Q: The target is a galectin from Oryzias.

Target sequence: MAPSMAIQNMSFRLGQSMAIVGTIKPDAANFSVNIGNNDQNIALHLNPRFDAFGERDTIVCNSQQQGMWQQEVRPGGFCFFRGENFKIIIKLTSTGFVVTLPNGSKICFPNRFNSDKYSFFRFDGDVRIKSFEIY

Starting nanobody, numbered sequentially: DVQLVESGGGLVQPGGSLRLSCAASGDTYIFNIMGWYRQAPGKQRELVATISSGLNAKYADSVKGRFTISRDNAKNTVYLQMNSLRPEDTAVYYCNAYYWTITTPDELYWGQGTLVTVSS

Predicted complex (target, then binder):
């Protein structure tokens, strides 16, 4: 999965929200939104899969510690469409990441690193990022 | 403010059909996504179908081939055509609609629900 964008000079702190707007490619297999400390320490890997890794229309979430993937979670709620725009909102809360999906439903992923700040962000796969904002 | 109003629920025999409608009141935007959900007694609310403003639809496995979601963007109305109804389709059916832009907070609206009862 080829990276679309990486960002390293912004901080995402407890209580803040991150809004991501982009366009899904017409023949998309999957994409990911990654929040962490660096390329090998990802606290949230949010991975919508249209048709990838034996998965169809499935959201997979995970974390990566020292280059090693941890336990996958499949929260449901896949609501992405190839060739369409999307907006994802991610809030860092005391209990973890709260993700608002493009249909307004919410999924959660625990903050396994238990950090109050992350400063590495990477968007991979079959998307074009149009807007990125932390507020 | 926006209100979603469902209609078309009722009592129907197994194998029958119903068409649900959900209209947004007032002058509103074209919603990015609209959908139908249902909640049977003693169960959690579950997704039935969603449809984007581009008219792309997704369905729960339990309704594929029997239900069809559609929408009229000009009327801000979403429909659910329910065919080959079964007793397990008995539930309160809710519509929702979600609007967002690059710069605004999300706007999520739910209807009040319409009861569908499938029984002889």

All structures and binding outcomes here are predictions, untested by experiment.

What do T104L and P105D do in the binder's CDR3? Thr104 hydrogen-bonds through its backbone to target Lys87, while Pro105 has no stable contact.

A: Predicted binding is essentially unchanged, so the starting design stays. Leu104 keeps the bond, which needs no particular side chain, and Asp105 finds no partner.

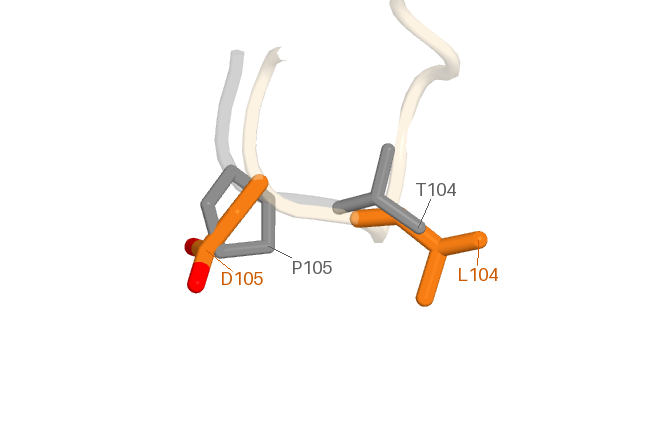
T104L and P105D, with old side chains gray and new ones orange; target residues, blue in close-ups, are too distant to appear. The close-ups each come from a single predicted structure, whose polar contacts are dashed; the text follows the consensus of the predictions, so the two can differ.

Q: What about Y98T with L108T, also in CDR3? Tyr98 lies against target Pro102, Asn103 and Gly104, and Leu108 against Gly104.

A: Predicted binding is much weaker, with no reliable docked arrangement. Two small threonines probably cannot cover this target loop, though their effects cannot be separated.

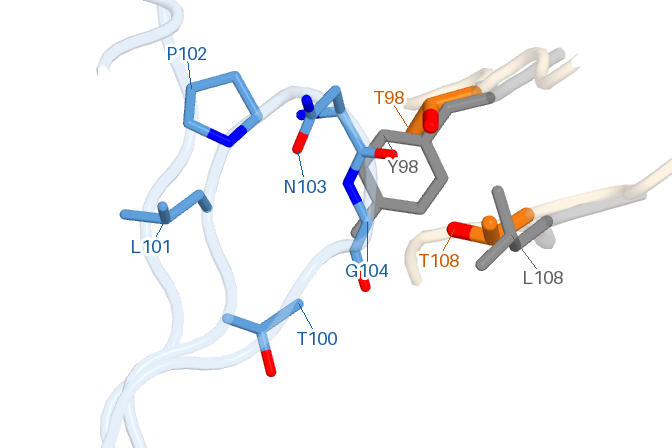
Y98T and L108T beside target residues Thr100 to Gly104.

Q: And I102G with L108K? Binder Ile102 touches target Val21, and Leu108 meets target Gly104.

A: This variant is a far poorer predicted binder, and its placement is uncertain. Glycine removes a hydrophobic contact and loosens the loop, while lysine brings charge to a nonpolar contact; either could be responsible.

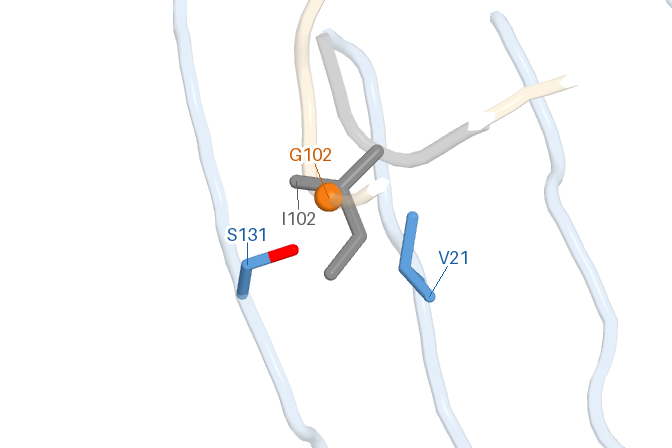
I102G near target Val21 and Ser131.

Q: In CDR1, Ile33 rests on target Phe81 and Asn103. How does I33L fare?

A: It is predicted to impair binding, leaving no dependable model of the complex. The two residues are the same size, so leucine's different branching may be the difficulty.

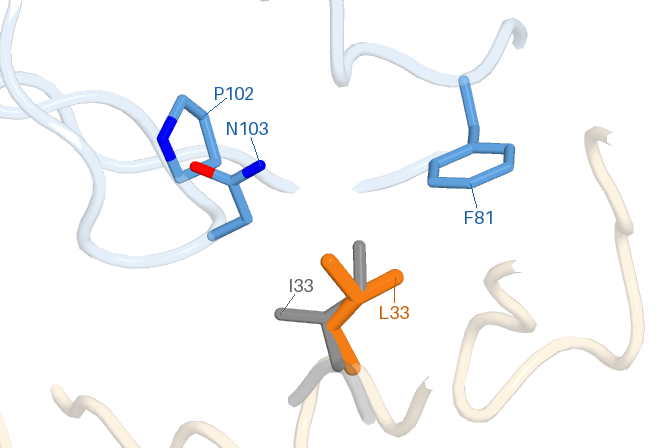
I33L beside target Phe81, Pro102 and Asn103.

Q: Neither Leu55 in CDR2 nor Pro105 consistently touches the target. What happens with L55G and P105D?

A: The score is about level, and neither edit is kept. Gly55 stays out of contact and Asp105 only grazes target Lys87, so little changes at the interface.

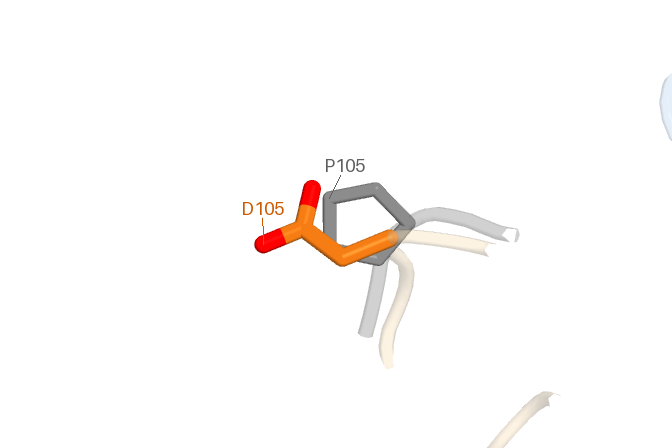
P105D, with no target residue near enough to draw.

Q: What does Y98R do to the binder's contact with target Pro102, Asn103 and Gly104?

A: It is predicted to diminish binding sharply, and no convincing complex emerges. A flexible, charged side chain is probably a poor substitute for a flat ring against this uncharged loop.

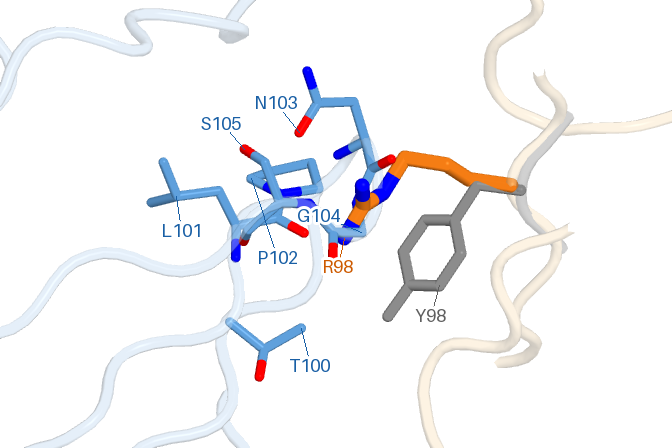
Y98R, laid onto the earlier design's pose, beside target residues Thr100 to Ser105.

Q: And Y98W, which puts a different ring where tyrosine meets that loop?

A: This is also far inferior by the score, without a trustworthy pose. Aromatic character alone is evidently insufficient; the site seems to suit tyrosine's particular size and shape.

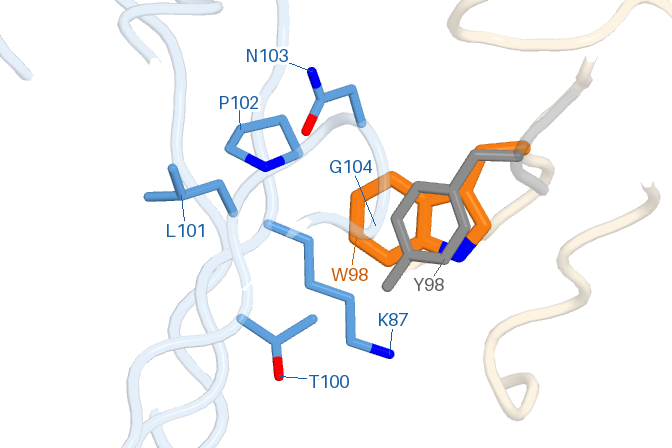
Y98W near target Lys87 and residues Thr100 to Gly104.

Q: What about T104Y, where the binder's backbone bonds to target Lys87?

A: Predicted binding holds steady, so the starting design remains the best design so far. Tyr104 preserves the bond, and binder Asp106 now lies against Lys87 and forms a salt bridge with it, without evident benefit.

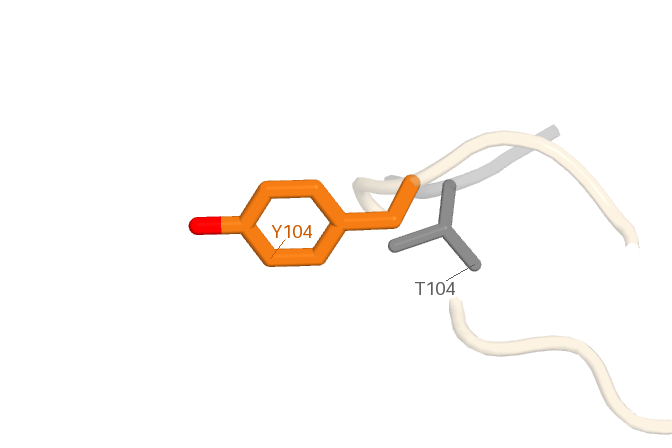
T104Y, with no target residue within drawing range.

Q: How do S52D and T101S fare together? Ser52 in CDR2 touches target Phe81 and hydrogen-bonds to Glu84, while the backbone of Thr101 in CDR3 bonds to target Lys87.

A: The pair is predicted to impair binding severely, and the docking becomes unreliable. Aspartate plausibly repels the likewise negative Glu84, although T101S may contribute.

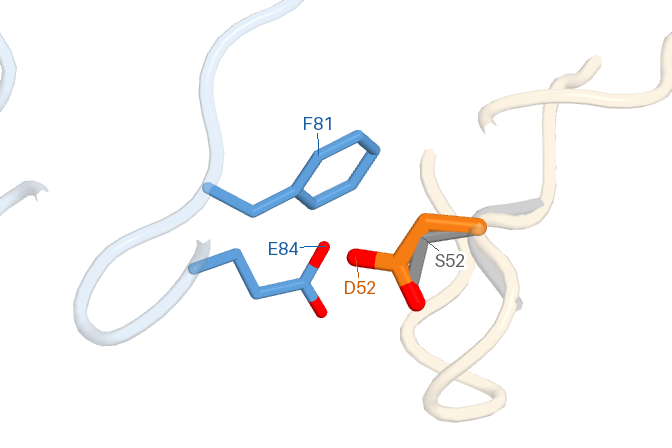
S52D, laid onto the earlier design's pose, beside target Phe81 and Glu84.

Q: What of I33S with D106H? Binder Ile33 contacts target Phe81 and Asn103, and Asp106 in CDR3 only brushes target Thr100.

A: Predicted binding is much stronger, making this the best design so far. Ser33 retains the Asn103 contact but leaves Phe81, and His106 settles against target Ile89. Serine may suit the polar asparagine, and histidine's ring may cover Ile89 better than a carboxylate could, but neither edit can be credited alone.

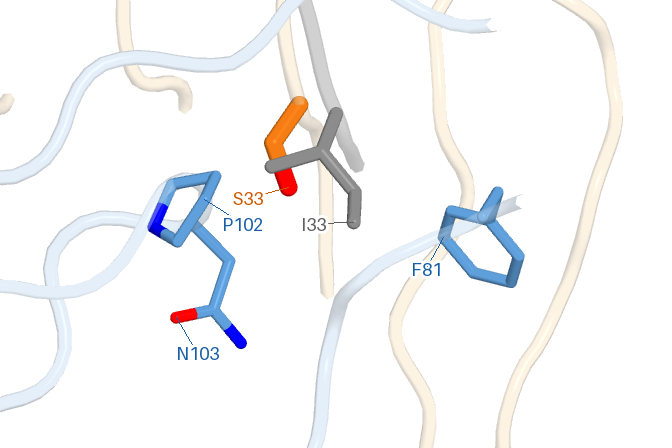
I33S beside target Phe81, Pro102 and Asn103.

Q: From there, what do K58A and T104L do? Lys58 in CDR2 forms a salt bridge with target Asp57 and leans on Phe78 and Phe81; Thr104 has its backbone bond to Lys87.

A: They are predicted to improve binding, and both carry forward. Ala58 keeps only the Phe81 contact, Leu104 keeps the backbone bond, and binder Thr50 gains a hydrogen bond to target Asn103. T104L showed no benefit earlier alongside P105D, hinting that shortening Lys58 lets CDR2 settle better, though that remains an inference.

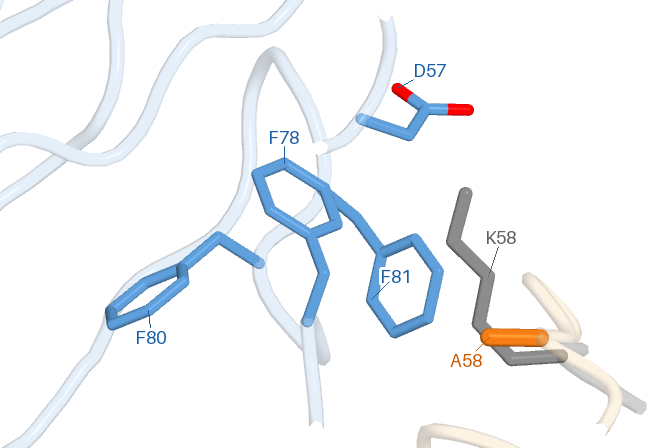
K58A near target Asp57, Phe78, Phe80 and Phe81.

Q: What happens with S33L and L104E? Binder Ser33 touches target Asn103, and Leu104 bonds through its backbone to target Lys87.

A: The result is a much poorer predicted binder with no credible pose. Leucine at 33 is already suspect from I33L, but the added negative charge may also matter.

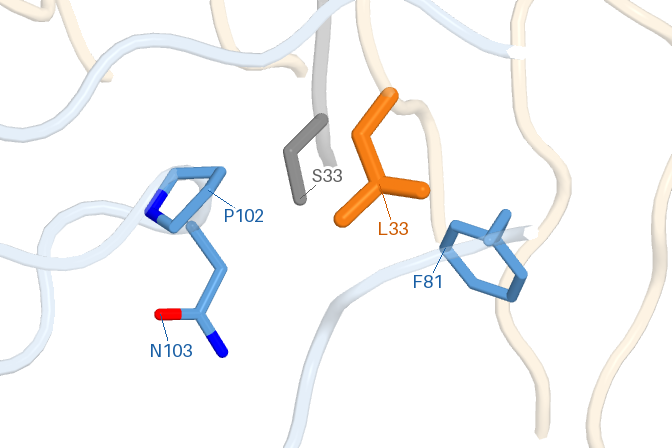
S33L beside target Phe81, Pro102 and Asn103.

Q: And L104I with L108I? Binder Leu104 has that backbone bond, while Leu108 now only skims target Asn103 and Gly104.

A: Predicted binding scarcely moves, and the edits are dropped. Ile104 keeps the bond and Ile108 loses contact. Binder Pro105 gains a backbone bond to Lys87, and Ala58 shifts from target Phe81 to Cys79. Neither leucine's exact shape seems essential.

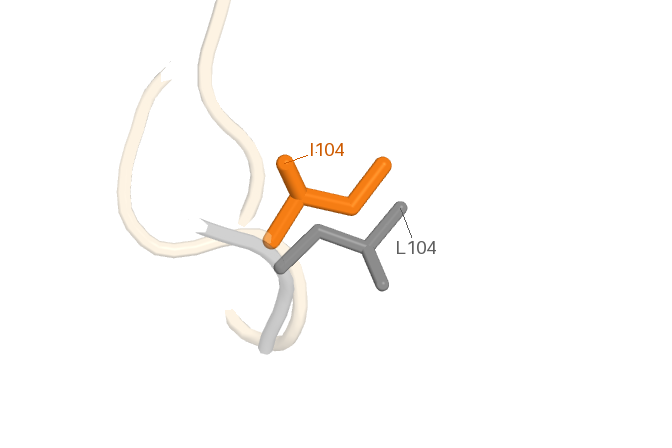
L104I, with no target residue close enough to show.

Q: Binder Pro105 has no lasting contact in the best design so far. What does P105D do alone?

A: It is predicted to boost binding and is retained. The backbones of Asp105 and Thr103 now bond to target Lys87, and binder Ile102 reaches target Lys130 and Ser131. Removing proline's constraint may let CDR3 fit more closely, perhaps helped by the negative charge near lysine. Earlier variants containing P105D come out level, so the benefit apparently depends on the surrounding sequence.

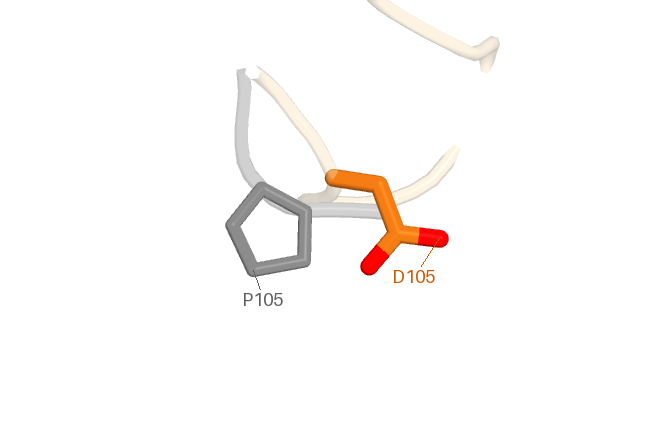
P105D, with no target residue near enough to appear.

Q: What about T103N, given binder Thr103's backbone bond to target Lys87?

A: Predicted binding is much the same, so threonine stays. Asn103 in the binder makes the same bond, suggesting the backbone matters most here.

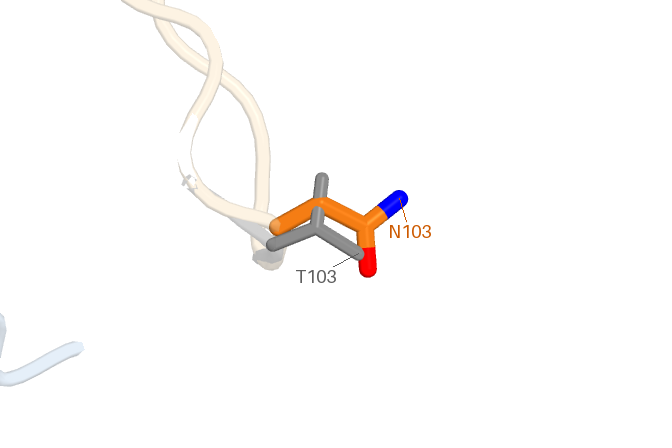
T103N, with no target residue in drawing range.

Q: And S33Y with N96Y? Binder Ser33 rests on target Asn103, which Asn96 in CDR3 barely reaches.

A: The score stays about even, and neither is kept. Tyr33 hydrogen-bonds to the target backbone at Cys79 and contacts Phe81, Pro102 and Asn103; Tyr96 bonds to Asn103's backbone. Binder Thr50 trades its Asn103 hydrogen bond for simple contact, and Ala58 leaves Phe81, so gains and losses may cancel. Bulk alone therefore seems not to explain leucine's trouble at 33.

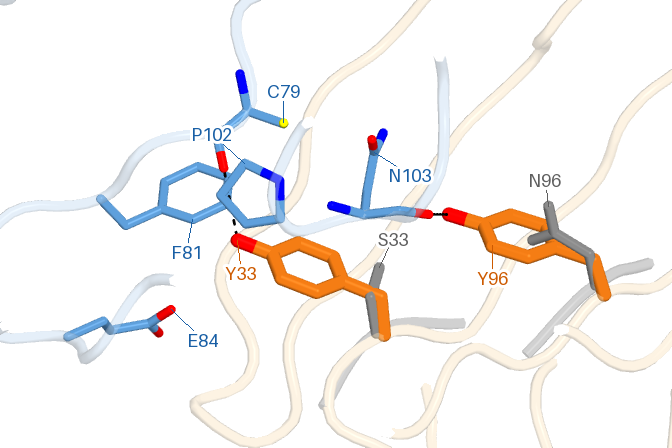
S33Y and N96Y near target Cys79, Phe81, Glu84, Pro102 and Asn103.

Q: Which design is best overall?

A: The one carrying I33S, K58A, T104L, P105D and D106H, a far better predicted binder than the start, with a confidently modelled interface.

Final sequence: DVQLVESGGGLVQPGGSLRLSCAASGDTYIFNSMGWYRQAPGKQRELVATISSGLNAAYADSVKGRFTISRDNAKNTVYLQMNSLRPEDTAVYYCNAYYWTITLDHELYWGQGTLVTVSS

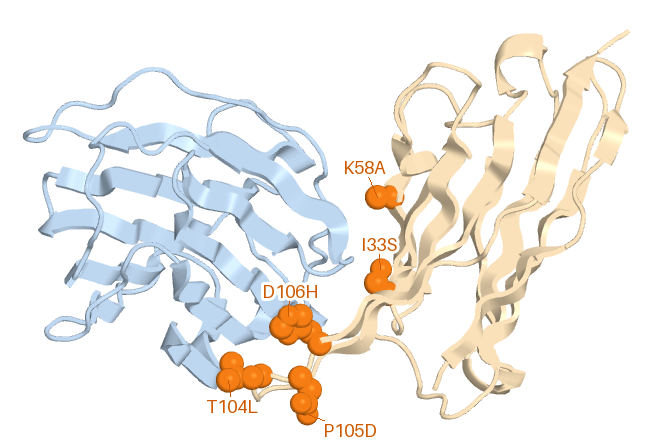
The final complex, target pale blue and binder pale orange, with side chains that differ from the start as orange spheres.

Q: What does this target want from a binder?

A: The predictions favor tyrosine at binder position 98 against the target's Pro102–Gly104 loop, with Ser33 and Thr50 meeting Asn103. Around target Phe81 and Glu84, the favored design uses neutral hydrogen-bonding residues, Ser52 and Asn56, plus a small Ala58.

In CDR3, Trp100 covers target Asn85, Phe86 and Lys87, hydrophobic Ile102 reaches Val21, Lys130 and Ser131, and His106 covers Ile89. The binder's backbone at 101, 103 and 105 bonds to Lys87, with aspartate preferred over proline at 105 in this setting. Leu104 ends up against target Glu133 and Tyr135, though that position accepts several uncharged side chains.

The predictions argue against replacing Tyr98 or putting leucine at 33. Aspartate at 52, glycine at 102, glutamate at 104 and threonine or lysine at 108 also warrant caution, although each appears only alongside another edit.